The starting design was a 91-residue minibinder that lay with one strand along a strand of its target, an outer arm dynein-like protein from Metakinetoplastina, and one helix across the adjoining sheet. All structures and binding outcomes here were computed, and none came from measurement.

Target sequence: MADYEPEGNLEQNSTLSSEGIQEDISNLLRTRLAGEQWNPTKVDGWVEDIVNSILSELAELKKPYKYIVTCMFMQRTGAALSVGFISLWDNTKDGMVHVPFENDSFHCLVTLYFLKND

Starting design: QDIIFLRLRIVIDDPNADPDDPNGRSQYVIDVEVDSDDDDDDDEELFREAAQALEEIVAEIIDDYRNNGAGRQRVYQATSPSGNIRITLTV

Modelled complex:
Amino acid sequence: MADYEPEGNLEQNSTLSSEGIQEDISNLLRTRLAGEQWNPTKVDGWVEDIVNSILSELAELKKPYKYIVTCMFMQRTGAALSVGFISLWDNTKDGMVHVPFENDSFHCLVTLYFLKND
Amino acid sequence: QDIIFLRLRIVIDDPNADPDDPNGRSQYVIDVEVDSDDDDDDDEELFREAAQALEEIVAEIIDDYRNNGAGRQRVYQATSPSGNIRITLTV
């Protein structure tokens, strides 16, 4: 199969860098959740603020992507054990990043999927 | 004994869509069933299972977007390998 791109690739050289996005989201989580403890009445507000901030920043990039953001919180009830995530998603046009945050009280996982519009 | 409190949201956004496009942004708050009372000493494993189930749902949504256009499939479901996490999303 011939690898052909009929459109001007240089102006739309818009493949997102997952490392840069992961760092930006990680900084957002640390900033928004700094000093917070599990509070079931606040969690919906945290989710809303985090998701809206992420989507607003992504929209400002003006890249030809559609985004799916998931945000998950869970209360910690046991001994502290770090949760690690490994992405096995290998797609050159679409991407996924996992951004965990945790403290003594809860886990948070933000996952961003970015789908290049064709 | 132990109650695991889990909160989950999915947002699908196309910032390039017309403002009048009803498929430009969709947001769902998802009910998550957790069935792990008798062996829930490892909440980190349960959190990972929830993340895996969520990833399966999103993969189905992405496949639907790629092959059928936005909004074609109306119910997405996933269950974690242990069966302890069940997620259903209806759009």

The binder's first strand and flanking loop made backbone hydrogen bonds with target residues from Tyr67 to Gln75. On one side, binder Arg7, Arg9, Val11 and Asp13 faced a target helix. On the other, binder Leu6, Leu8, Ile10 and Ile12 joined the binder's helix in covering target Ile68, Thr70, Met72 and Met74. Each candidate was made from the current lead, initially this design, and compared with it.

The first candidate carried F47Y. Binder Phe47, in the helix, sat among target Met72, Met74, Phe85, His107, Cys108 and Leu109. Predicted affinity decreased. The tyrosine kept most of these neighbors but lost Phe85 and Cys108, suggesting that a hydroxyl fitted poorly in this largely nonpolar pocket.

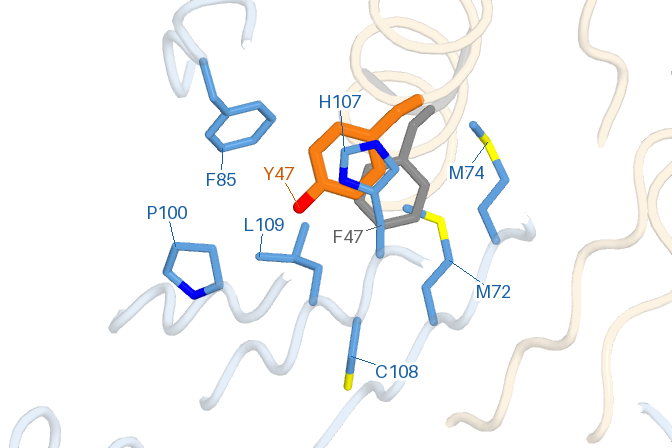
F47Y among target Met72, Met74, Phe85 and His107, with the old side chain gray, the new one orange and target residues blue. The close-ups each come from a single predicted structure, whose polar contacts are dashed; the text counts only contacts that most of the models share.

The next combined I10V, V11I and F47L. In the binder's strand, Ile10 touched target Thr70, while Val11 met target Val51 and Leu55 and hydrogen-bonded to the Val69 backbone; Phe47 occupied its pocket. The set was expected to hurt. Val10 touched target Ile68 instead, Ile11 kept only Leu55, and Leu47 reached only the methionines. Weaker strand pairing and an underfilled pocket could both have contributed.

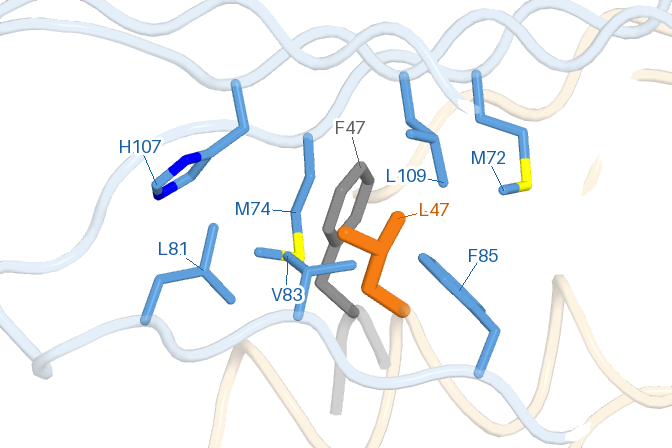
F47L with target Met72, Met74, Phe85, His107 and Leu109.

L8A and I10L altered strand residues resting on target Met72 and Thr70, respectively. Predicted binding was improved, and this candidate became the current lead. Ala8 still touched Met72, Leu10 spanned target Ile68 and Thr70, and binder Asp14 gained a salt bridge to target Lys66. Broader coverage of the sheet may have helped, though neither substitution was tried alone.

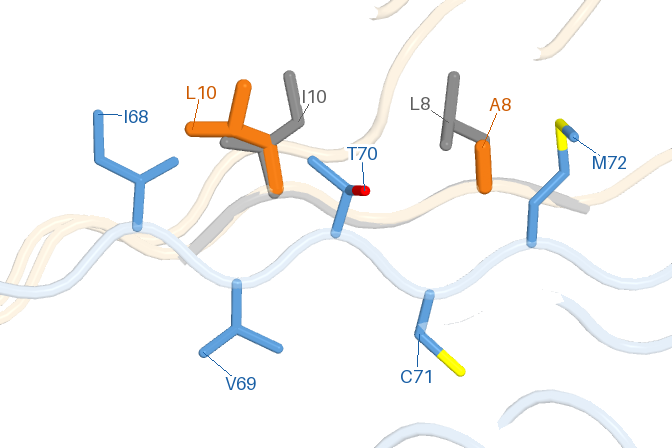
I10L and L8A beside target Ile68, Thr70 and Met72.

D43E lengthened an acid in the binder's helix that lay against target Arg76 and Thr77 and hydrogen-bonded to Thr77 and Gly78. Predicted affinity stayed about level, and the lead was kept. Glutamate made the same contacts, so this target loop seemed to accept either length, although binder Glu44 lost its salt bridge to Arg76.

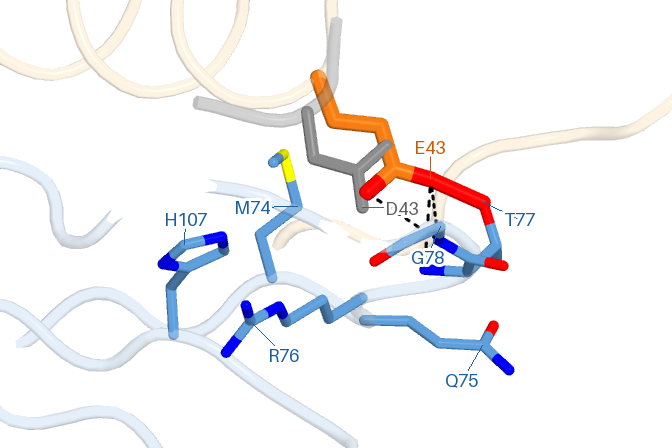
D43E beside target Arg76, Thr77 and Gly78.

F47S replaced the binder's ring in the pocket formed by target Met72, Met74, Phe85 and their neighbors. This was expected to reduce affinity sharply. Serine only grazed Met72, Met74 and His107, and being small and polar it probably left the hydrophobic pocket unfilled.

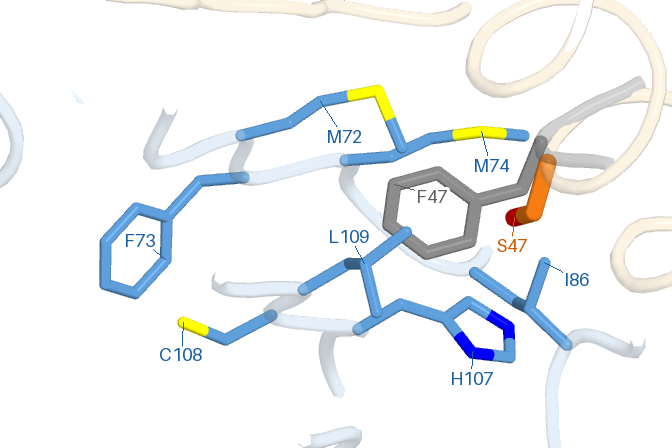
F47S with target Met72, Met74, His107 and Leu109.

E44A removed a helix carboxylate that, in the current lead, formed a salt bridge with target Arg76 and hydrogen bonds with target Leu81 and His107, but also lay near target Glu102. Predicted binding was essentially unchanged, and the substitution was not kept. Alanine made only glancing contacts. Relief of repulsion from Glu102 may have offset the lost bonds, or they may have been worth little.

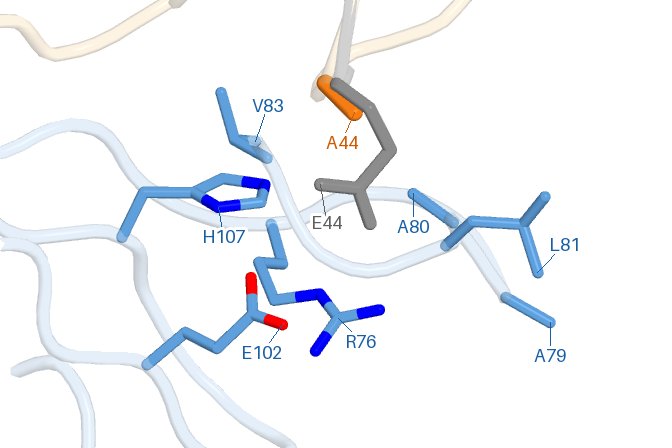
E44A near target Arg76, Leu81, Glu102 and His107.

Another candidate introduced A8E, L10D and E56R. Binder Ala8 touched target Met72, Leu10 covered target Ile68 and Thr70, and Glu56 in the helix had no stable partner. Predicted affinity fell. None of the new residues held a steady contact, the binder shifted, and its Phe5 lost the backbone bond to target Gln75. The likely cause was the cost of burying acids against a mostly nonpolar sheet.

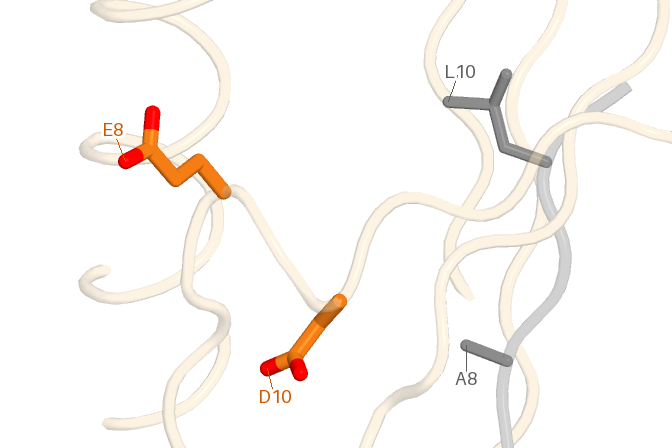
L10D and A8E, with the old binder overlaid on the new pose and no target residue near enough to draw.

D14W, F47H and L54N were tried together. The binder's loop residue Asp14 paired with target Lys66, Phe47 filled the pocket by target Met72 and Met74, and Leu54 in the helix rested on target Thr70. Predicted binding was greatly reduced. The complex could not be modelled with confidence, so no new contacts could be read. Losing a salt bridge while making two hydrophobic positions polar was a plausible explanation.

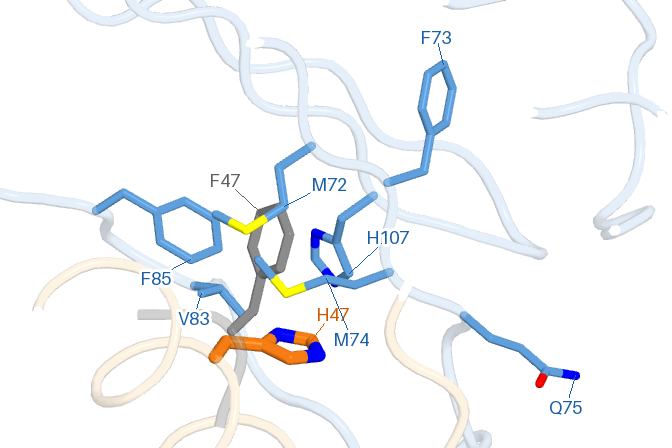
F47H with target Met72, Met74, Phe85 and His107.

R25Q and L54F changed an arginine in the binder's second strand, then only brushing target Asn52 and Leu55, and the leucine on target Thr70. The pair was expected to hurt badly. Gln25 brushed Leu55 and Phe54 still met Thr70, but binder Val58 lost target Ile68. The bulky ring may have propped the helix away from the sheet, though such small contact changes did not explain the size of the drop.

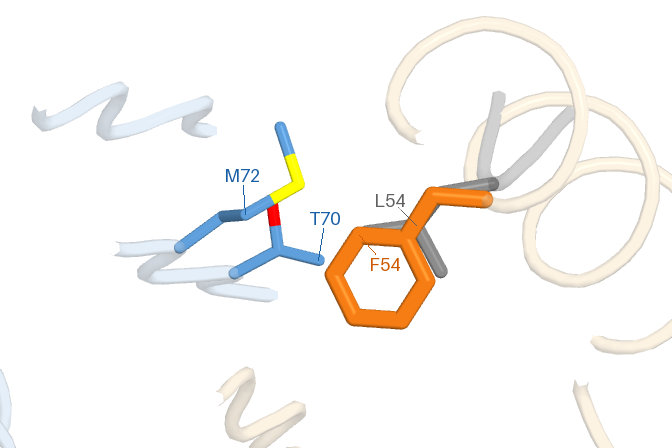
L54F beside target Thr70 and Met72.

Next came I12L, D13F and D42S. Binder Ile12 touched target Ile68, Asp13 lay on target Leu55 while pairing with the Tyr67 backbone, and the loop residue Asp42 had no steady contact. Predicted affinity increased, and all three substitutions passed into the current lead. Phe13 kept the backbone bond and spread over target Leu55, Leu58 and Ala59, while Leu12 and Ser42 behaved like their predecessors. Binder Asp14 lost its salt bridge. Replacing a charge with a ring on this nonpolar patch was the likeliest benefit, though it was not isolated.

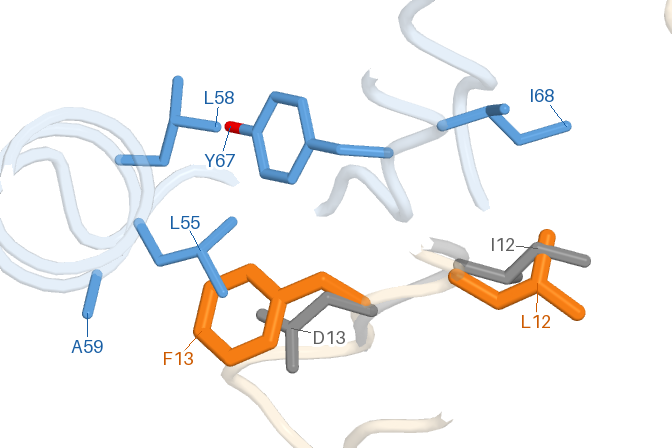
D13F and I12L with target Leu55, Leu58, Ala59, Tyr67 and Ile68.

R25H, L46A and L54F formed another candidate. Binder Arg25 now hydrogen-bonded to target Asn52 and lay on Leu55, while Leu46 and Leu54 in the helix touched target Met74 and Thr70, respectively. Predicted binding was reduced. His25 had no lasting contact, perhaps for lack of reach, whereas Ala46 and Phe54 kept their partners. Both candidates with L54F also replaced Arg25, so the two effects could not be separated.

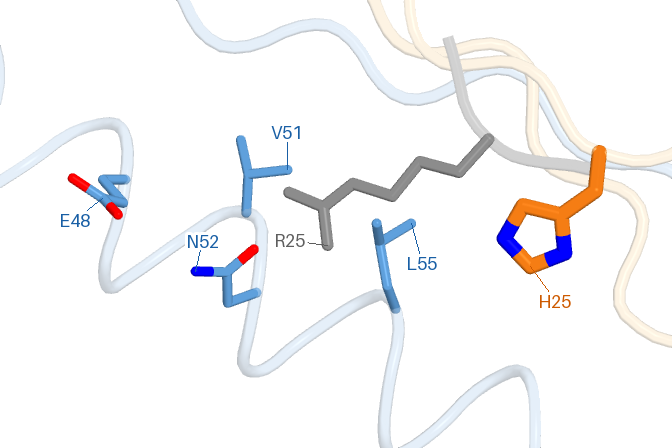
R25H near target Glu48, Val51, Asn52 and Leu55.

V11Y, A51F and I62W each added an aromatic ring to the binder. Val11 touched target Val51 and Leu55; in the helix, Ala51 met target Phe85, and Ile62 met target Ile68, Trp89 and Leu115. Together they were expected to reduce affinity. Tyr11 lost Leu55 and Trp62 lost Trp89, while Phe51 traded Phe85 for target Met72, Trp89, His98 and Leu109. The added bulk may have disturbed an already close fit.

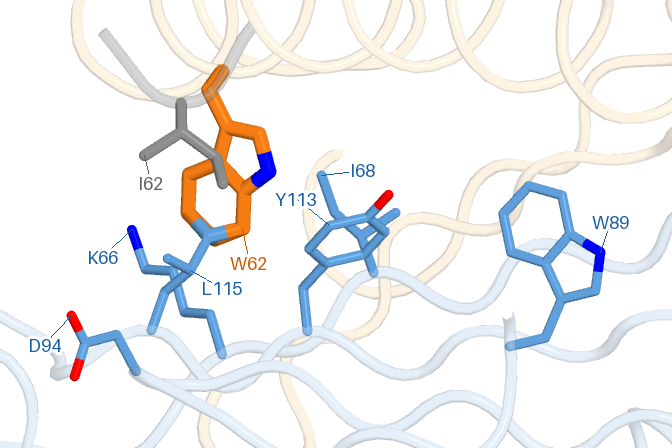
I62W with target Ile68, Trp89, Tyr113 and Leu115.

I4V and F13Y involved a binder loop residue with no steady contact and the ring on target Leu55, Leu58 and Ala59. Predicted affinity barely moved, so the lead stayed. Val4 remained free and Tyr13 kept the phenylalanine's contacts, suggesting that this patch had room for a hydroxyl.

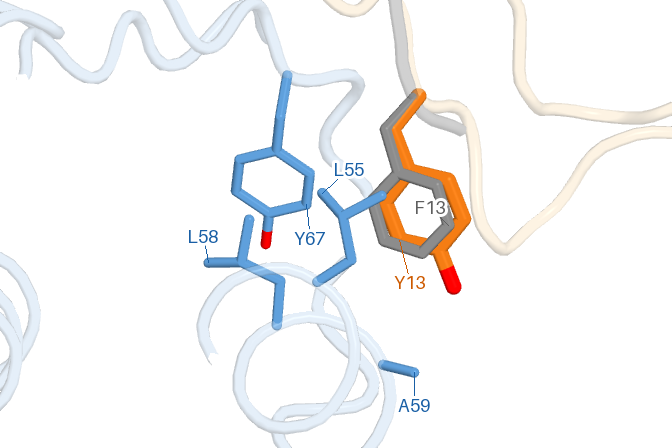
F13Y against target Leu55, Leu58, Ala59 and Tyr67.

Y65W replaced a tyrosine in the binder's helix that hydrogen-bonded to target Lys66 and rested on it and on Leu115. The substitution was expected to enhance affinity, and it joined the current lead. Tryptophan gave up the hydrogen bond but kept both neighbors and also reached target Ile68. The wider nonpolar contact apparently outweighed the lost bond.

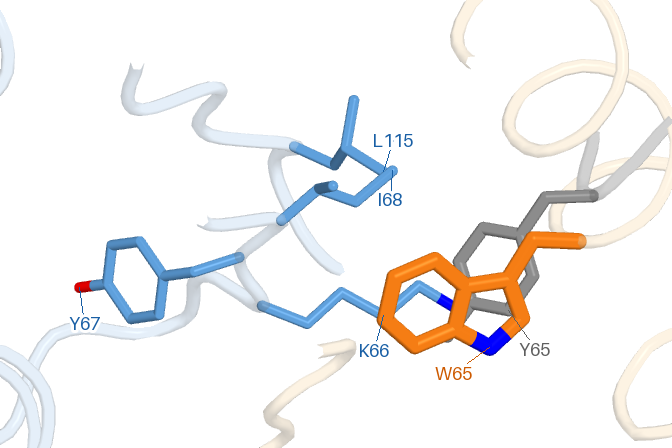
Y65W beside target Lys66, Ile68 and Leu115.

L6Q, D14N and E55L followed. The binder's strand residue Leu6 covered target Met72 and Met74, Asp14 leaned on target Lys66, and Glu55 in the helix skimmed target Tyr113. Predicted affinity went down. Gln6 lost Met72, Asn14 stayed on Lys66, and Leu55 found target Met96. A polar amide on the methionines, or the loss of negative charge beside the lysine, may have outweighed that new contact.

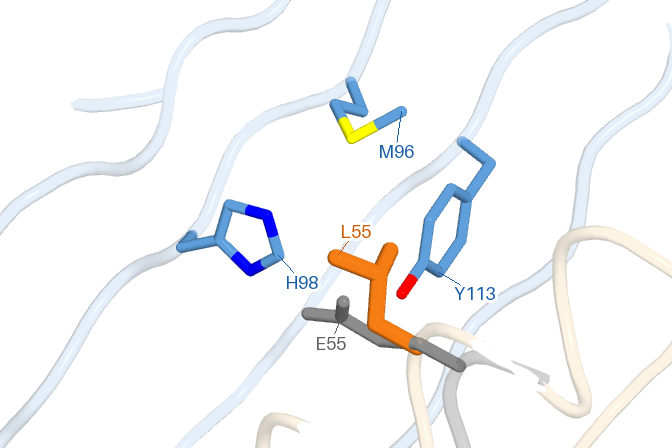
E55L near target Met96, His98 and Tyr113.

F5E, D43E and E60Q came as a set. Binder Phe5 made a backbone bond with target Gln75, Asp43 touched target Met74 and Arg76 and bonded to Thr77 and Gly78, and Glu60 in the helix had no steady partner. Predicted binding was about the same, and none was adopted. Glu5 kept the backbone bond, which needs no particular side chain, and touched target Trp38. Glu43 held Thr77 but lost Met74 and Gly78, and Gln60 stayed free.

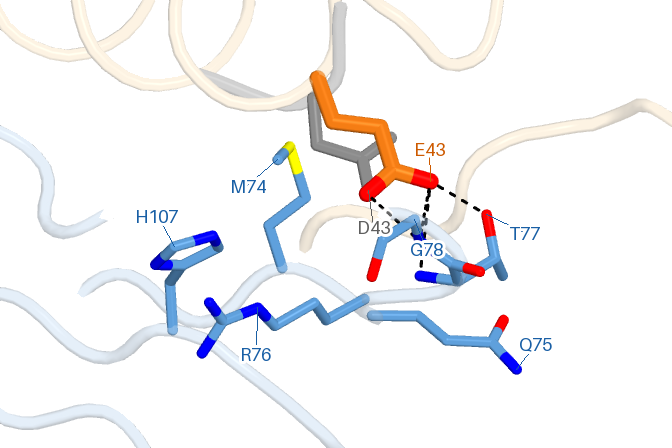
D43E with target Met74, Arg76, Thr77 and Gly78.

D43E was also tried alone on this lead, where the binder's aspartate lay by target Met74 and Arg76 and bonded to Thr77 and Gly78. It was expected neither to help nor to hurt, and was left out. Glutamate preserved the hydrogen bonds and exchanged packing on Met74 for Thr77, again suggesting that either acid served.

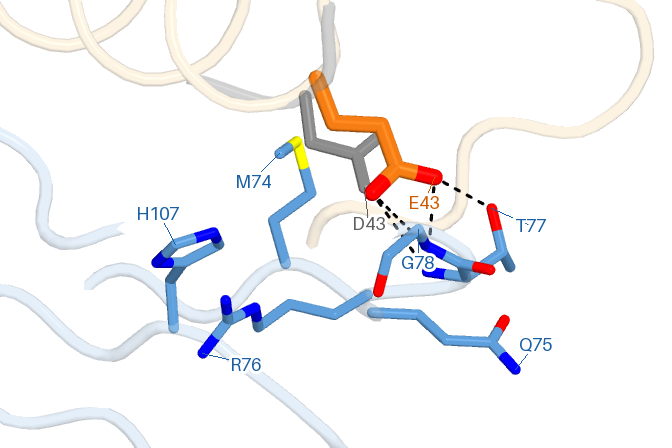
D43E against the target's Arg76, Thr77 and Gly78.

F5S, R9Q and F13Q altered residues that paired with the target backbone at Gln75, Cys71 and Tyr67, respectively. Binder Arg9 also touched target Val47 and formed a salt bridge with Glu48, and Phe13 covered target Leu55, Leu58 and Ala59. Predicted affinity dropped steeply. The new residues made only faint contacts and lost their backbone bonds, and binder Asp14 and Pro15 came away from their partners. Without the salt bridge and ring to steady it, the strand probably slipped out of place.

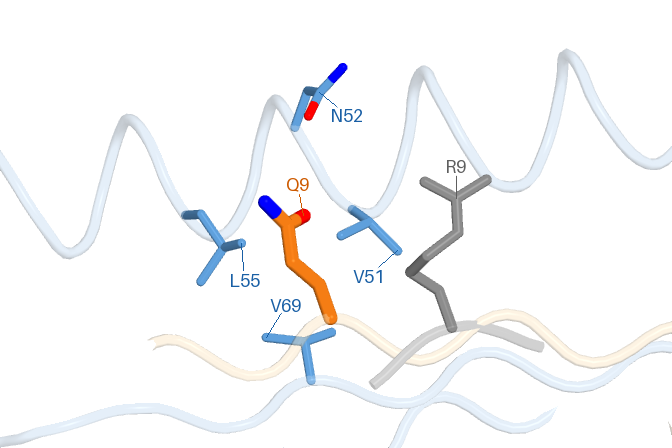
R9Q near target Val51, Asn52, Leu55 and Val69, with the old binder overlaid on the new pose.

The best design overall was the lead established by Y65W, which also carried L8A, I10L, I12L, D13F and D42S. Its interface was modelled with confidence, and its predicted binding was greatly improved over the start.

Final design: QDIIFLRARLVLFDPNADPDDPNGRSQYVIDVEVDSDDDDDSDEELFREAAQALEEIVAEIIDDWRNNGAGRQRVYQATSPSGNIRITLTV

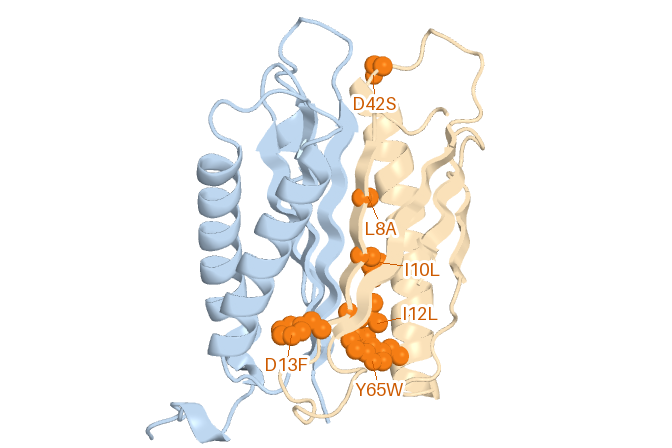
The final complex, with the target pale blue, the binder pale orange and side chains that differ from the start as orange spheres.

The predictions favored a binder strand paired with the target backbone from Tyr67 to Gln75, backed by a helix covering the sheet. The clearest requirement was phenylalanine at binder position 47, in the pocket around target Met72, Met74 and Phe85, where even tyrosine fell short. Tryptophan was preferred to tyrosine at binder position 65, over target Lys66, Ile68 and Leu115.

Evidence from combined substitutions pointed to phenylalanine or tyrosine at binder position 13, against target Leu55, Leu58 and Ala59, and to nonpolar residues at binder positions 6, 8 and 10, with alanine sufficient at 8. It also favored keeping the binder's Arg9 near target Glu48, its Arg25 near target Asn52, and its aliphatic Val11, Leu54 and Ile62. Binder position 43 accepted either acid, and 44 tolerated alanine. The changes to avoid, as modelled, were charged or polar groups on the nonpolar sheet, a small residue at position 47, and several large rings added at once where smaller side chains already fitted.